# Side-chain changes in a nanobody against a Sneathiella UPF0235 protein

The starting design is a nanobody (VHH) modelled against the UPF0235 protein GQF03_13670 from Sneathiella. All structures and effects on binding come from computation, not experiment.

Target sequence: MTLPIRKSDDGVLLDIRLSPNAAQNRIETIFIDGEGRPRLKVKVTAVPEKGKANGALVKLLSKSIKHARGSFDIIAGKLDRNKTVLVKGDPSETEAELKLWLEQF

Starting nanobody: QVQLQESGGGLVQAGGSLRLSCAASGSFILIYETDWDRQAPGKQRELVATINSRGNTNYADSVKGRFTISRDNAKNTVYLQMNSLKPEDTAVYYCNALIKLERDLWYDYWGQGTQVTVSS

The predicted pose of the binder on its target:
């Protein structure tokens, strides 16, 4: 199964579908979007306004992956449910770490 | 394959009601979750309501108490009952469903959208 990650010069890109206004904060499952791209479905309780949902996304990823919040940048889709998050770090080490982390979903 | 077809949109006066339908057709194992999103011109797409396979529902604050999402499993159809409509509810409404076609693979499907226009 193709994972929703790819290496970059600055770390690893993680492709997300964010559902704001959810009942709870939760990382759910990997799915294939309509363009054939794998994405990680993530729910947050925060509203989508003024970056609150984006902040909640980063907080949830930081806690789950156990990296500091400053290690995460939303580099695409800031105003979209489909987002790309850069997880900063050594690309090969970060990719290996994220592959293990994704096995639980 | 799977298709989602929205229906039930139209023009309605403020204070009125509409019921949107999202019918799933085709070959699939199960529908995990169905969302209604809406998008007004020049605005971000907004998640309005969600119903999952267990029947759990959730709503955007802007529609709580006015909109109700429900499901008819026999028809593979999800409904959005919209009461007490306001001009700010004017948007194209999209159905999105996360559907299992194969063991261990989930796929995301969107309908083409249905226009809701609320006049004052």
């Amino acid at each position: 199964m193709t994972l929703p990650i790819r290496k970059s010069d600055d770390g690893v890109l993680l492709d997300i579908r964010l559902s704001p206004n959810a009942a709870q904060n939760r990382i759910e499952t990997i799915f294939i979007d309509g363009e054939g791209r794998p994405r990680l479905k993530v729910k947050v309780t925060a509203v989508p306004e003024k970056g609150k949902a984006n902040g909640a996304l980063v907080k949830l990823l930081s806690k789950s992956i156990k990296h500091a919040r400053g290690s995460f940048d939303i580099i695409a889709g800031k105003l979209d449910r489909n987002k790309t998050v850069l997880v900063k770090g050594d690309p090969s080490e970060t990719e290996a770490e994220l592959k293990l982390w994704l096995e639980q979903f | 394959q799977v298709q989602l077809q929205e229906s039930g949109g139209g023009l309605v006066q403020a204070g009125g009601s509409l019921r949107l339908s999202c019918a799933a057709s085709g070959s699939f194992i199960l529908i995990y979750e169905t969302d209604w999103d809406r998008q007004a011109p020049g605005k971000q797409r907004e998640l309005v309501a969600t119903i999952n396979s267990r029947g759990n529902t959730n709503y955007a604050d802007s529609v709580k108490g006015r909109f109700t999402i429900s499901r008819d499993n026999a028809k593979n159809t999800v409904y959005l009952q919209m009461n007490s409509l306001k001009p700010e509810d004017t948007a194209v409404y999209y159905c999105n469903a996360l559907i299992k076609l194969e063991r261990d693979l989930w796929y995301d499907y969107w309908g083409q959208g249905t226009q809701v226009t609320v006049s004052s």

Numbering is sequential along each chain. The binder's CDR3 loop lies along the target strand bearing Phe31, Ile32 and Asp33, while CDR2 touches target Asn21 and Ala22. Acidic binder residues pair with target Arg17, Lys41, Lys43 and Arg81. Each variant is built on and compared with the baseline, the best design so far.

## 1. Binder position 98

Problem: In which direction does Leu98Phe push binding?

Solution: Downward, in the prediction. In CDR3, Leu98 rests against target Phe31 and Lys41. The variant has no reliable pose, perhaps because a rigid ring fits this space poorly.

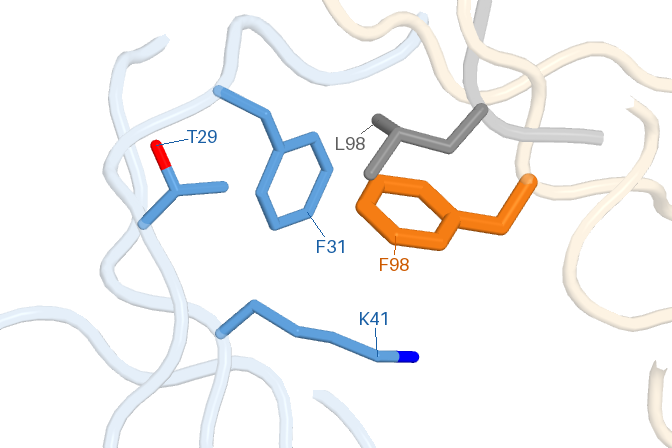
Leu98Phe beside target Thr29, Phe31 and Lys41, with the old side chain gray, the new one orange and the target blue. Each close-up shows one of several predicted models, with close polar atoms joined by dashes; the text counts only contacts that most of the models share.

## 2. Binder position 35

Problem: Rank Asp35Phe against the baseline: which binds more strongly?

Solution: The baseline, as modelled. Asp35 in CDR1 forms a salt bridge with target Arg81. Phenylalanine offers no polar group in its place, which may explain the uncertain pose.

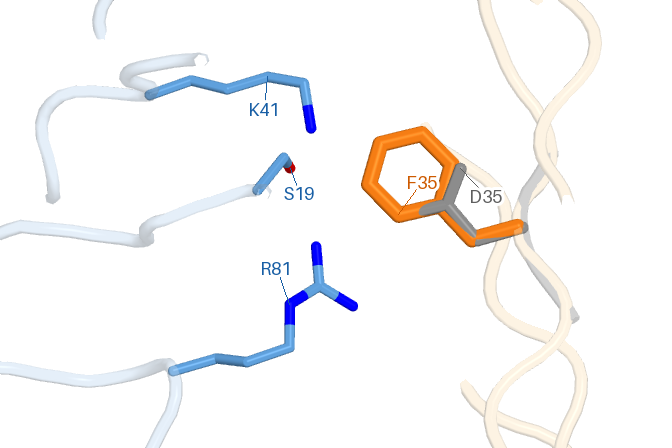
Asp35Phe, laid onto the baseline pose, near target Ser19, Lys41 and Arg81.

## 3. Binder positions 58 and 59

Problem: Does Asn58His/Tyr59Leu disrupt association with the target?

Solution: Yes, predicted association suffers. In CDR2, Asn58 hydrogen-bonds to the backbone of target Asn21 and touches Ala22, while Tyr59 only grazes Asn21. The variant cannot be placed confidently, and neither change can be blamed individually.

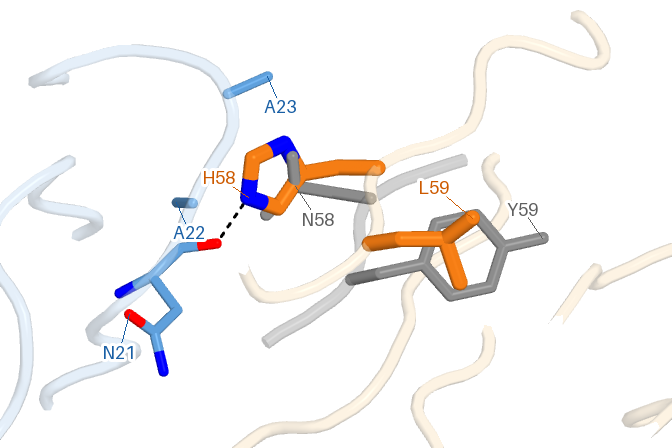
Asn58His/Tyr59Leu near target Asn21, Ala22 and Ala23.

## 4. Binder position 108

Problem: If we make Asp108Ala, do we lose affinity?

Solution: Yes, computed affinity falls sharply. Asp108 in CDR3 pairs with target Arg17, packs against Phe31 and Asp33, and shares a backbone hydrogen bond with Ile32. Alanine could keep that backbone bond, so the missing carboxylate probably explains why no dependable pose emerges.

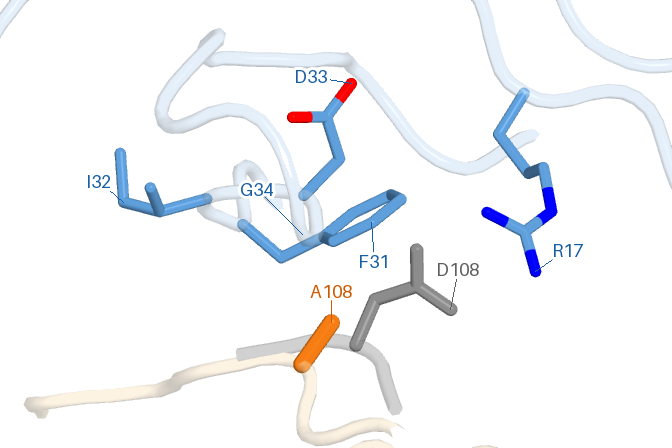
Asp108Ala near target Arg17 and Phe31 to Gly34.

## 5. Binder position 108

Problem: Is Asp108Leu likely to strengthen binding?

Solution: No, it is predicted to weaken it. Leucine roughly matches aspartate's shape but cannot pair with target Arg17. The pose is again uncertain, suggesting that bulk cannot replace charge.

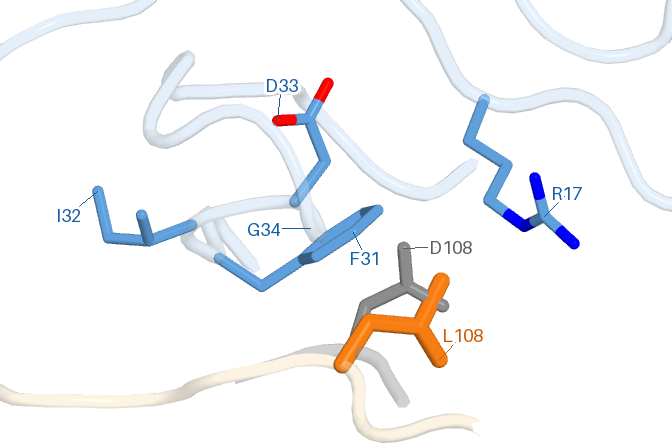
Asp108Leu near target Arg17 and Phe31 to Gly34.

## 6. Binder position 35

Problem: Briefly, what does Asp35Gly do to binding?

Solution: It impairs modelled binding and leaves no trustworthy pose. Like phenylalanine, glycine has no side-chain group that could replace the polar contact with target Arg81.

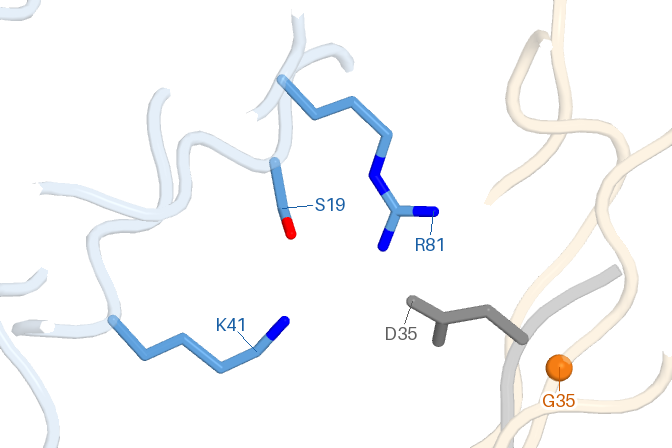
Asp35Gly near target Ser19, Lys41 and Arg81.

## 7. Binder position 108

Problem: Which way does Asp108Glu push binding?

Solution: Far upward, by prediction. Glutamate keeps the salt bridge to target Arg17 and aspartate's other contacts, and adds a hydrogen bond to the backbone of target Gly34, probably through its longer reach. Binder Asn58 also switches its hydrogen bond from target Asn21 to Ala23. This variant becomes the baseline.

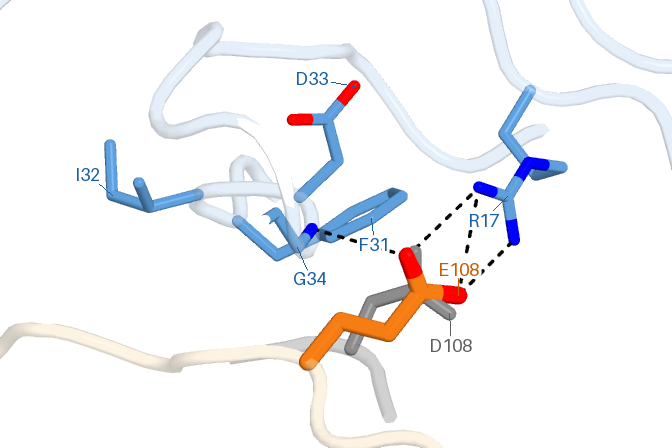
Asp108Glu near target Arg17 and Phe31 to Gly34.

## 8. Binder positions 58 and 107

Problem: Which binds more strongly, Asn58Arg/Tyr107Arg or the baseline?

Solution: The baseline is predicted to. Arg58 trades contacts with target Ala22 and Ala23 for a hydrogen bond to Pro20's backbone and packing against Asn21. In CDR3, Arg107 touches target Ile32 as tyrosine does. Binder Asp61 comes near the like-charged target Glu49, and binder Leu105 leaves target Met1. The two changes' effects cannot be separated.

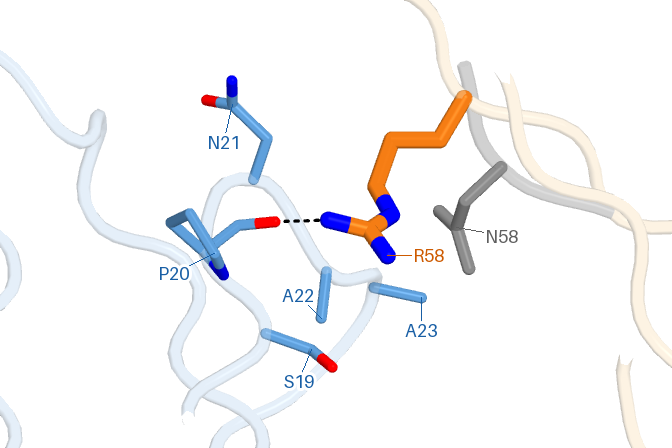
The Asn58Arg change near target Ser19 to Ala23.

## 9. Binder position 106

Problem: Does Trp106Lys disrupt association?

Solution: No, computed association is about the same. Like tryptophan, lysine at this CDR3 position lies against target Thr29 and Phe31 and keeps the backbone bond to Ile32. It also hydrogen-bonds to Thr29. Binder Asp35 gains a salt bridge to target Lys41, while binder Leu47 leaves target Arg81. The baseline stays.

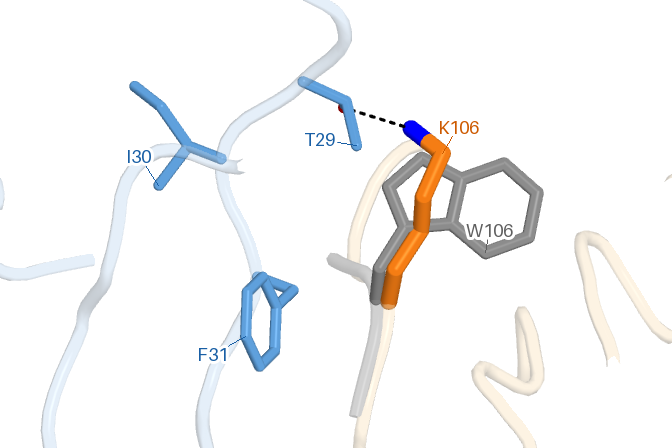
Trp106Lys near target Thr29, Ile30 and Phe31.

## 10. Binder position 33

Problem: If we make Glu33Asp, do we lose affinity?

Solution: Yes, predicted affinity falls. The shorter CDR1 acid keeps the salt bridges to target Lys41 and Lys43 and no longer sits close to target Glu28, so local contacts do not explain the loss. Further away, binder Asn58 moves from target Ala23 to Asn21, and binder Leu105 loses target Met1.

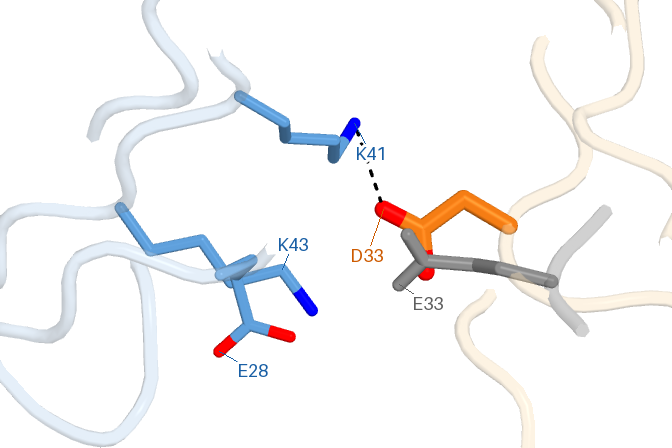
Glu33Asp near target Glu28, Lys41 and Lys43.

## 11. Binder position 108

Problem: Is Glu108Arg likely to strengthen binding?

Solution: No, the model has it much weaker, with no settled pose. Reversing the charge presumably turns attraction to target Arg17 into repulsion.

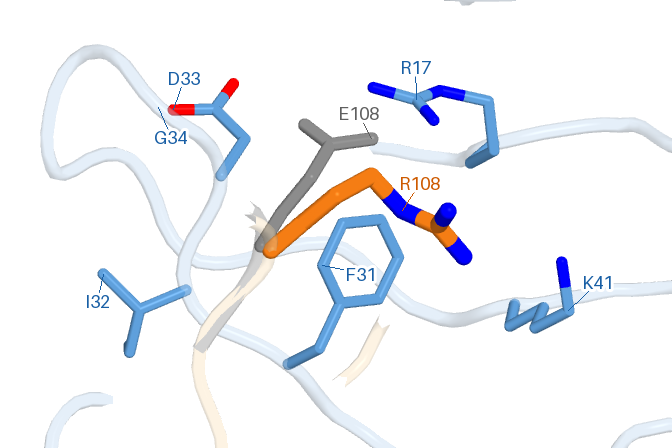
Glu108Arg, laid onto the baseline pose, near target Arg17, Phe31 to Gly34, and Lys41.

## 12. Binder positions 105 and 107

Problem: In brief, how does Leu105Lys/Tyr107Ser affect binding?

Solution: It severely impairs predicted binding. These CDR3 residues pack against target Met1 and Ile32, respectively. Charged lysine and small serine may suit those nonpolar partners poorly, but the pose is unreliable and either change could be responsible.

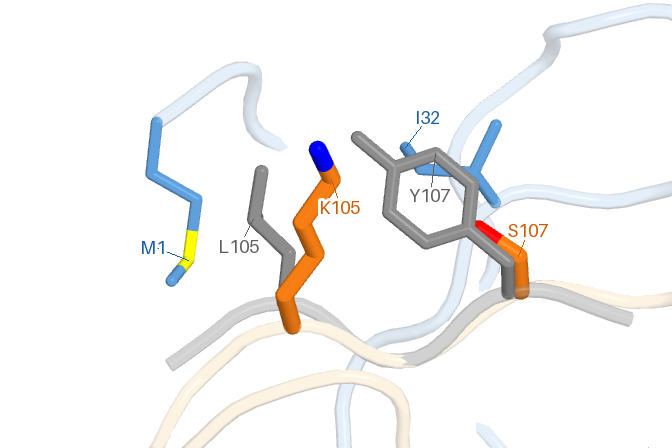
Leu105Lys/Tyr107Ser near target Met1 and Ile32.

## 13. Binder position 108

Problem: In which direction does Glu108Tyr push binding?

Solution: Steeply downward in the model, with no confident placement. Tyrosine is bulky and neutral, so it probably cannot reproduce glutamate's links to target Arg17 and Gly34.

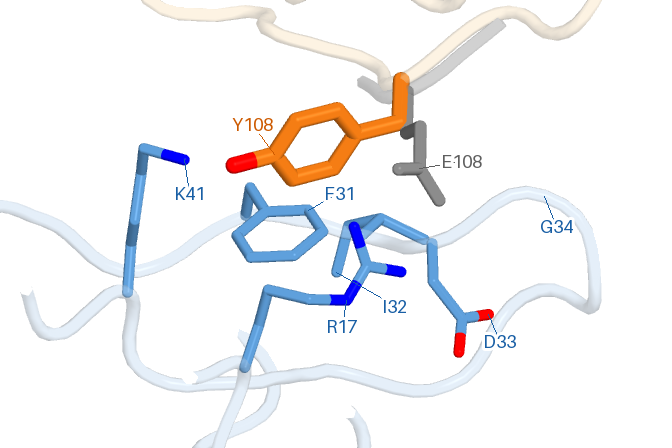
Glu108Tyr, laid onto the baseline pose, near target Arg17, Phe31 to Gly34, and Lys41.

## 14. Binder position 106

Problem: Rank Trp106Gln against the baseline: which binds more strongly?

Solution: The baseline, by computation. Glutamine keeps the backbone bond to target Ile32 but loses the packing on Thr29 and Phe31 that both tryptophan and lysine provide. It may have too little nonpolar surface. Binder Tyr32 also loses its hydrogen bond to target Glu28.

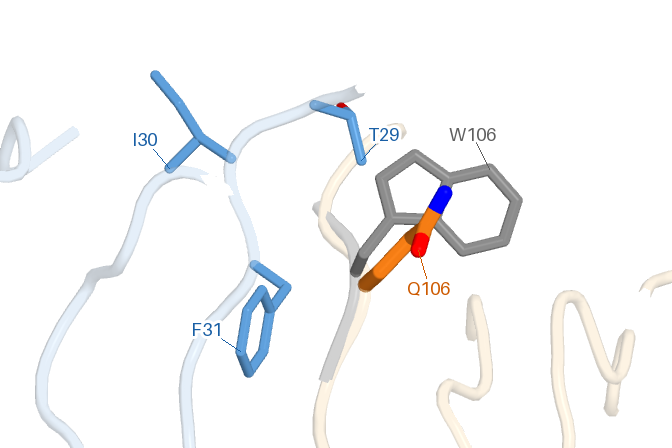
Trp106Gln near target Thr29, Ile30 and Phe31.

## 15. Binder position 107

Problem: Does Tyr107Glu disrupt association?

Solution: Yes, severely, in the prediction. Glutamate still touches target Ile32, but binder Asn58 loses its bond to target Ala23 and binder Leu105 leaves target Met1. A negative charge may suit this nonpolar contact poorly, though the contacts hardly explain so large a drop.

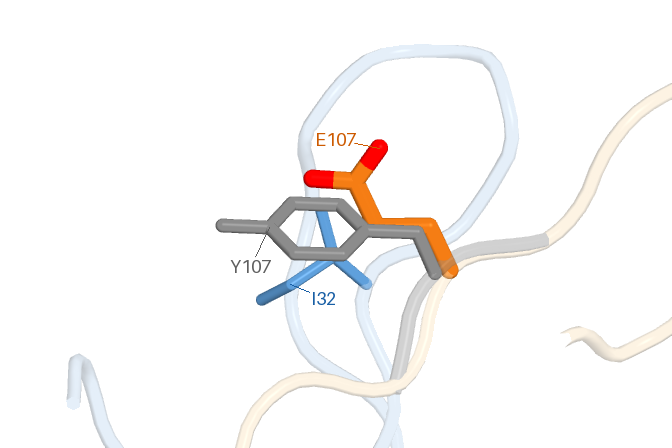
Tyr107Glu beside target Ile32.

## 16. Binder positions 35 and 107

Problem: If we make Asp35Tyr/Tyr107Met, do we lose affinity?

Solution: No, modelled affinity is roughly kept, although the pose shifts. Tyr35 gives up the salt bridge to target Arg81 but packs against that residue and hydrogen-bonds to target Arg17, a bond phenylalanine's ring cannot make. Met107 still touches target Ile32. Among other rearrangements, binder Glu33 loses target Lys43 and gains Ser19, while binder Asn96 bonds to target Arg81. Gains and losses seem to balance, and the baseline stays.

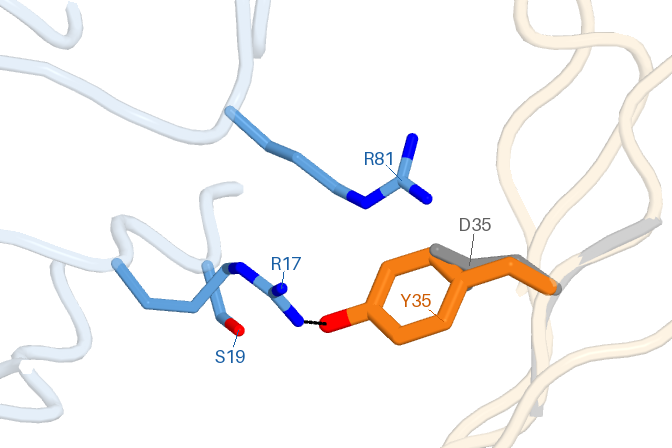
The Asp35Tyr change, with the old binder laid onto the new pose, near target Arg17, Ser19 and Arg81.

## 17. Binder position 30

Problem: Is Leu30Gly likely to strengthen binding?

Solution: Yes, the prediction says so. Neither residue at this CDR1 position touches the target steadily, and binder Asn58 loses its bond to target Ala23, so contacts do not explain the gain. Glycine might let the loop settle more easily. The change joins Glu108 in the baseline.

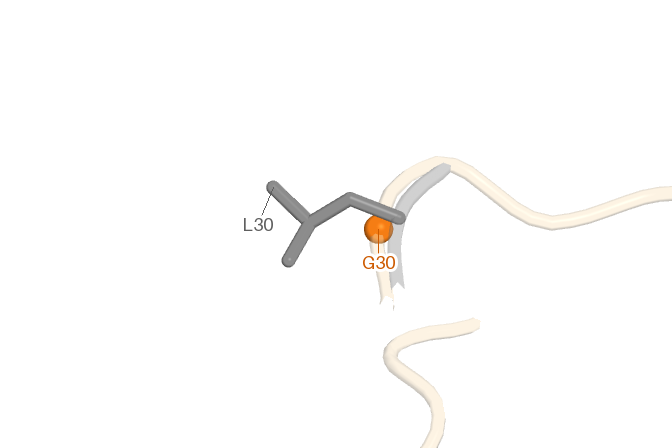
Leu30Gly, with no target residue close enough to be drawn.

## 18. Binder positions 106 and 107

Problem: Briefly, what does Trp106Lys/Tyr107Arg do to binding?

Solution: It improves computed binding. Lys106 keeps tryptophan's contacts and adds a hydrogen bond to target Thr29, while Arg107 stays against target Ile32. Both have long carbon chains that can pack despite their charged tips. Binder Gln44 and Leu47 leave target Leu79 and Arg81, and binder Arg54 nears the like-charged target Arg26. Trp106Lys alone was neutral, but that was before Leu30Gly, so credit stays with the pair. Both enter the baseline.

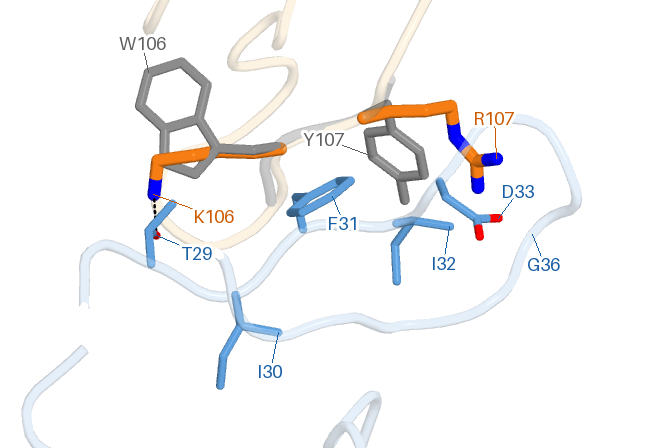
Trp106Lys/Tyr107Arg near target Thr29 to Asp33, and Gly36.

## 19. Binder positions 32 and 108

Problem: Which way does Tyr32Ile/Glu108Gln push binding?

Solution: Downward, as predicted. In CDR1, isoleucine loses tyrosine's hydrogen bond to target Glu28 and its packing on Thr29. Neutral Gln108 keeps its packing and backbone pairing but loses the links to target Arg17 and Gly34. Binder Leu98 also leaves target Lys41. Either change, or both, could account for the decline.

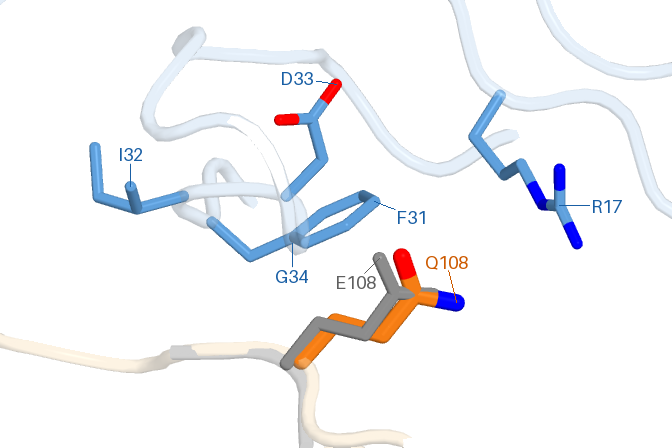
The Glu108Gln change near target Arg17 and Phe31 to Gly34.

## The resulting design

The best design carries Leu30Gly/Trp106Lys/Tyr107Arg/Asp108Glu. It has a confidently modelled interface and is predicted to bind far better than the start.

Final nanobody: QVQLQESGGGLVQAGGSLRLSCAASGSFIGIYETDWDRQAPGKQRELVATINSRGNTNYADSVKGRFTISRDNAKNTVYLQMNSLKPEDTAVYYCNALIKLERDLKREYWGQGTQVTVSS

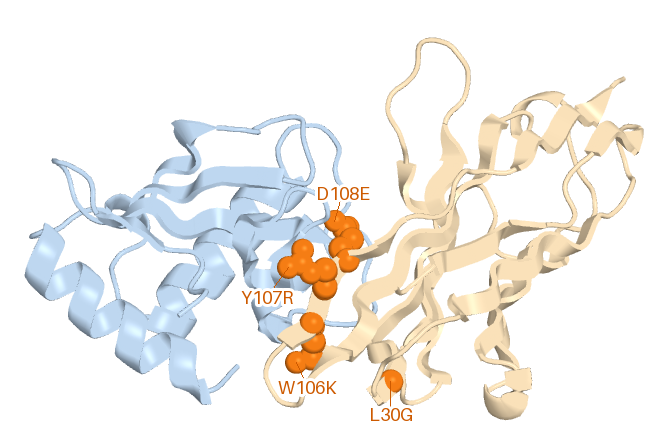
The final complex, with the target pale blue, the binder pale orange and side chains that differ from the start as orange spheres.

## What this target wants from a binder

The predictions favor a CDR3 that pairs backbone to backbone with target Ile32 and presents an acid to target Arg17. Glutamate at binder position 108 does this best and also reaches target Gly34. Every variant without an acid there fares worse.

Along the same strand, they favor side chains with nonpolar length. At binder position 98, leucine beats phenylalanine against target Phe31. Position 106 accepts tryptophan or lysine over target Thr29 and Phe31, but glutamine does worse. Position 107 covers target Ile32 with tyrosine or, alongside Lys106, arginine. Avoid glutamate there, and avoid combining Ser107 with Lys105.

Outside CDR3, binder Glu33 is preferred to aspartate for pairing with target Lys41 and Lys43, and framework Asp37 pairs with target Arg81. Binder Tyr32 and Asn58 supply hydrogen bonds, though neither was changed alone. At binder position 35, avoid phenylalanine and glycine, even though Asp35's salt bridge is not among the final contacts. Glycine is favored over leucine at binder position 30, which makes no steady contact with the target.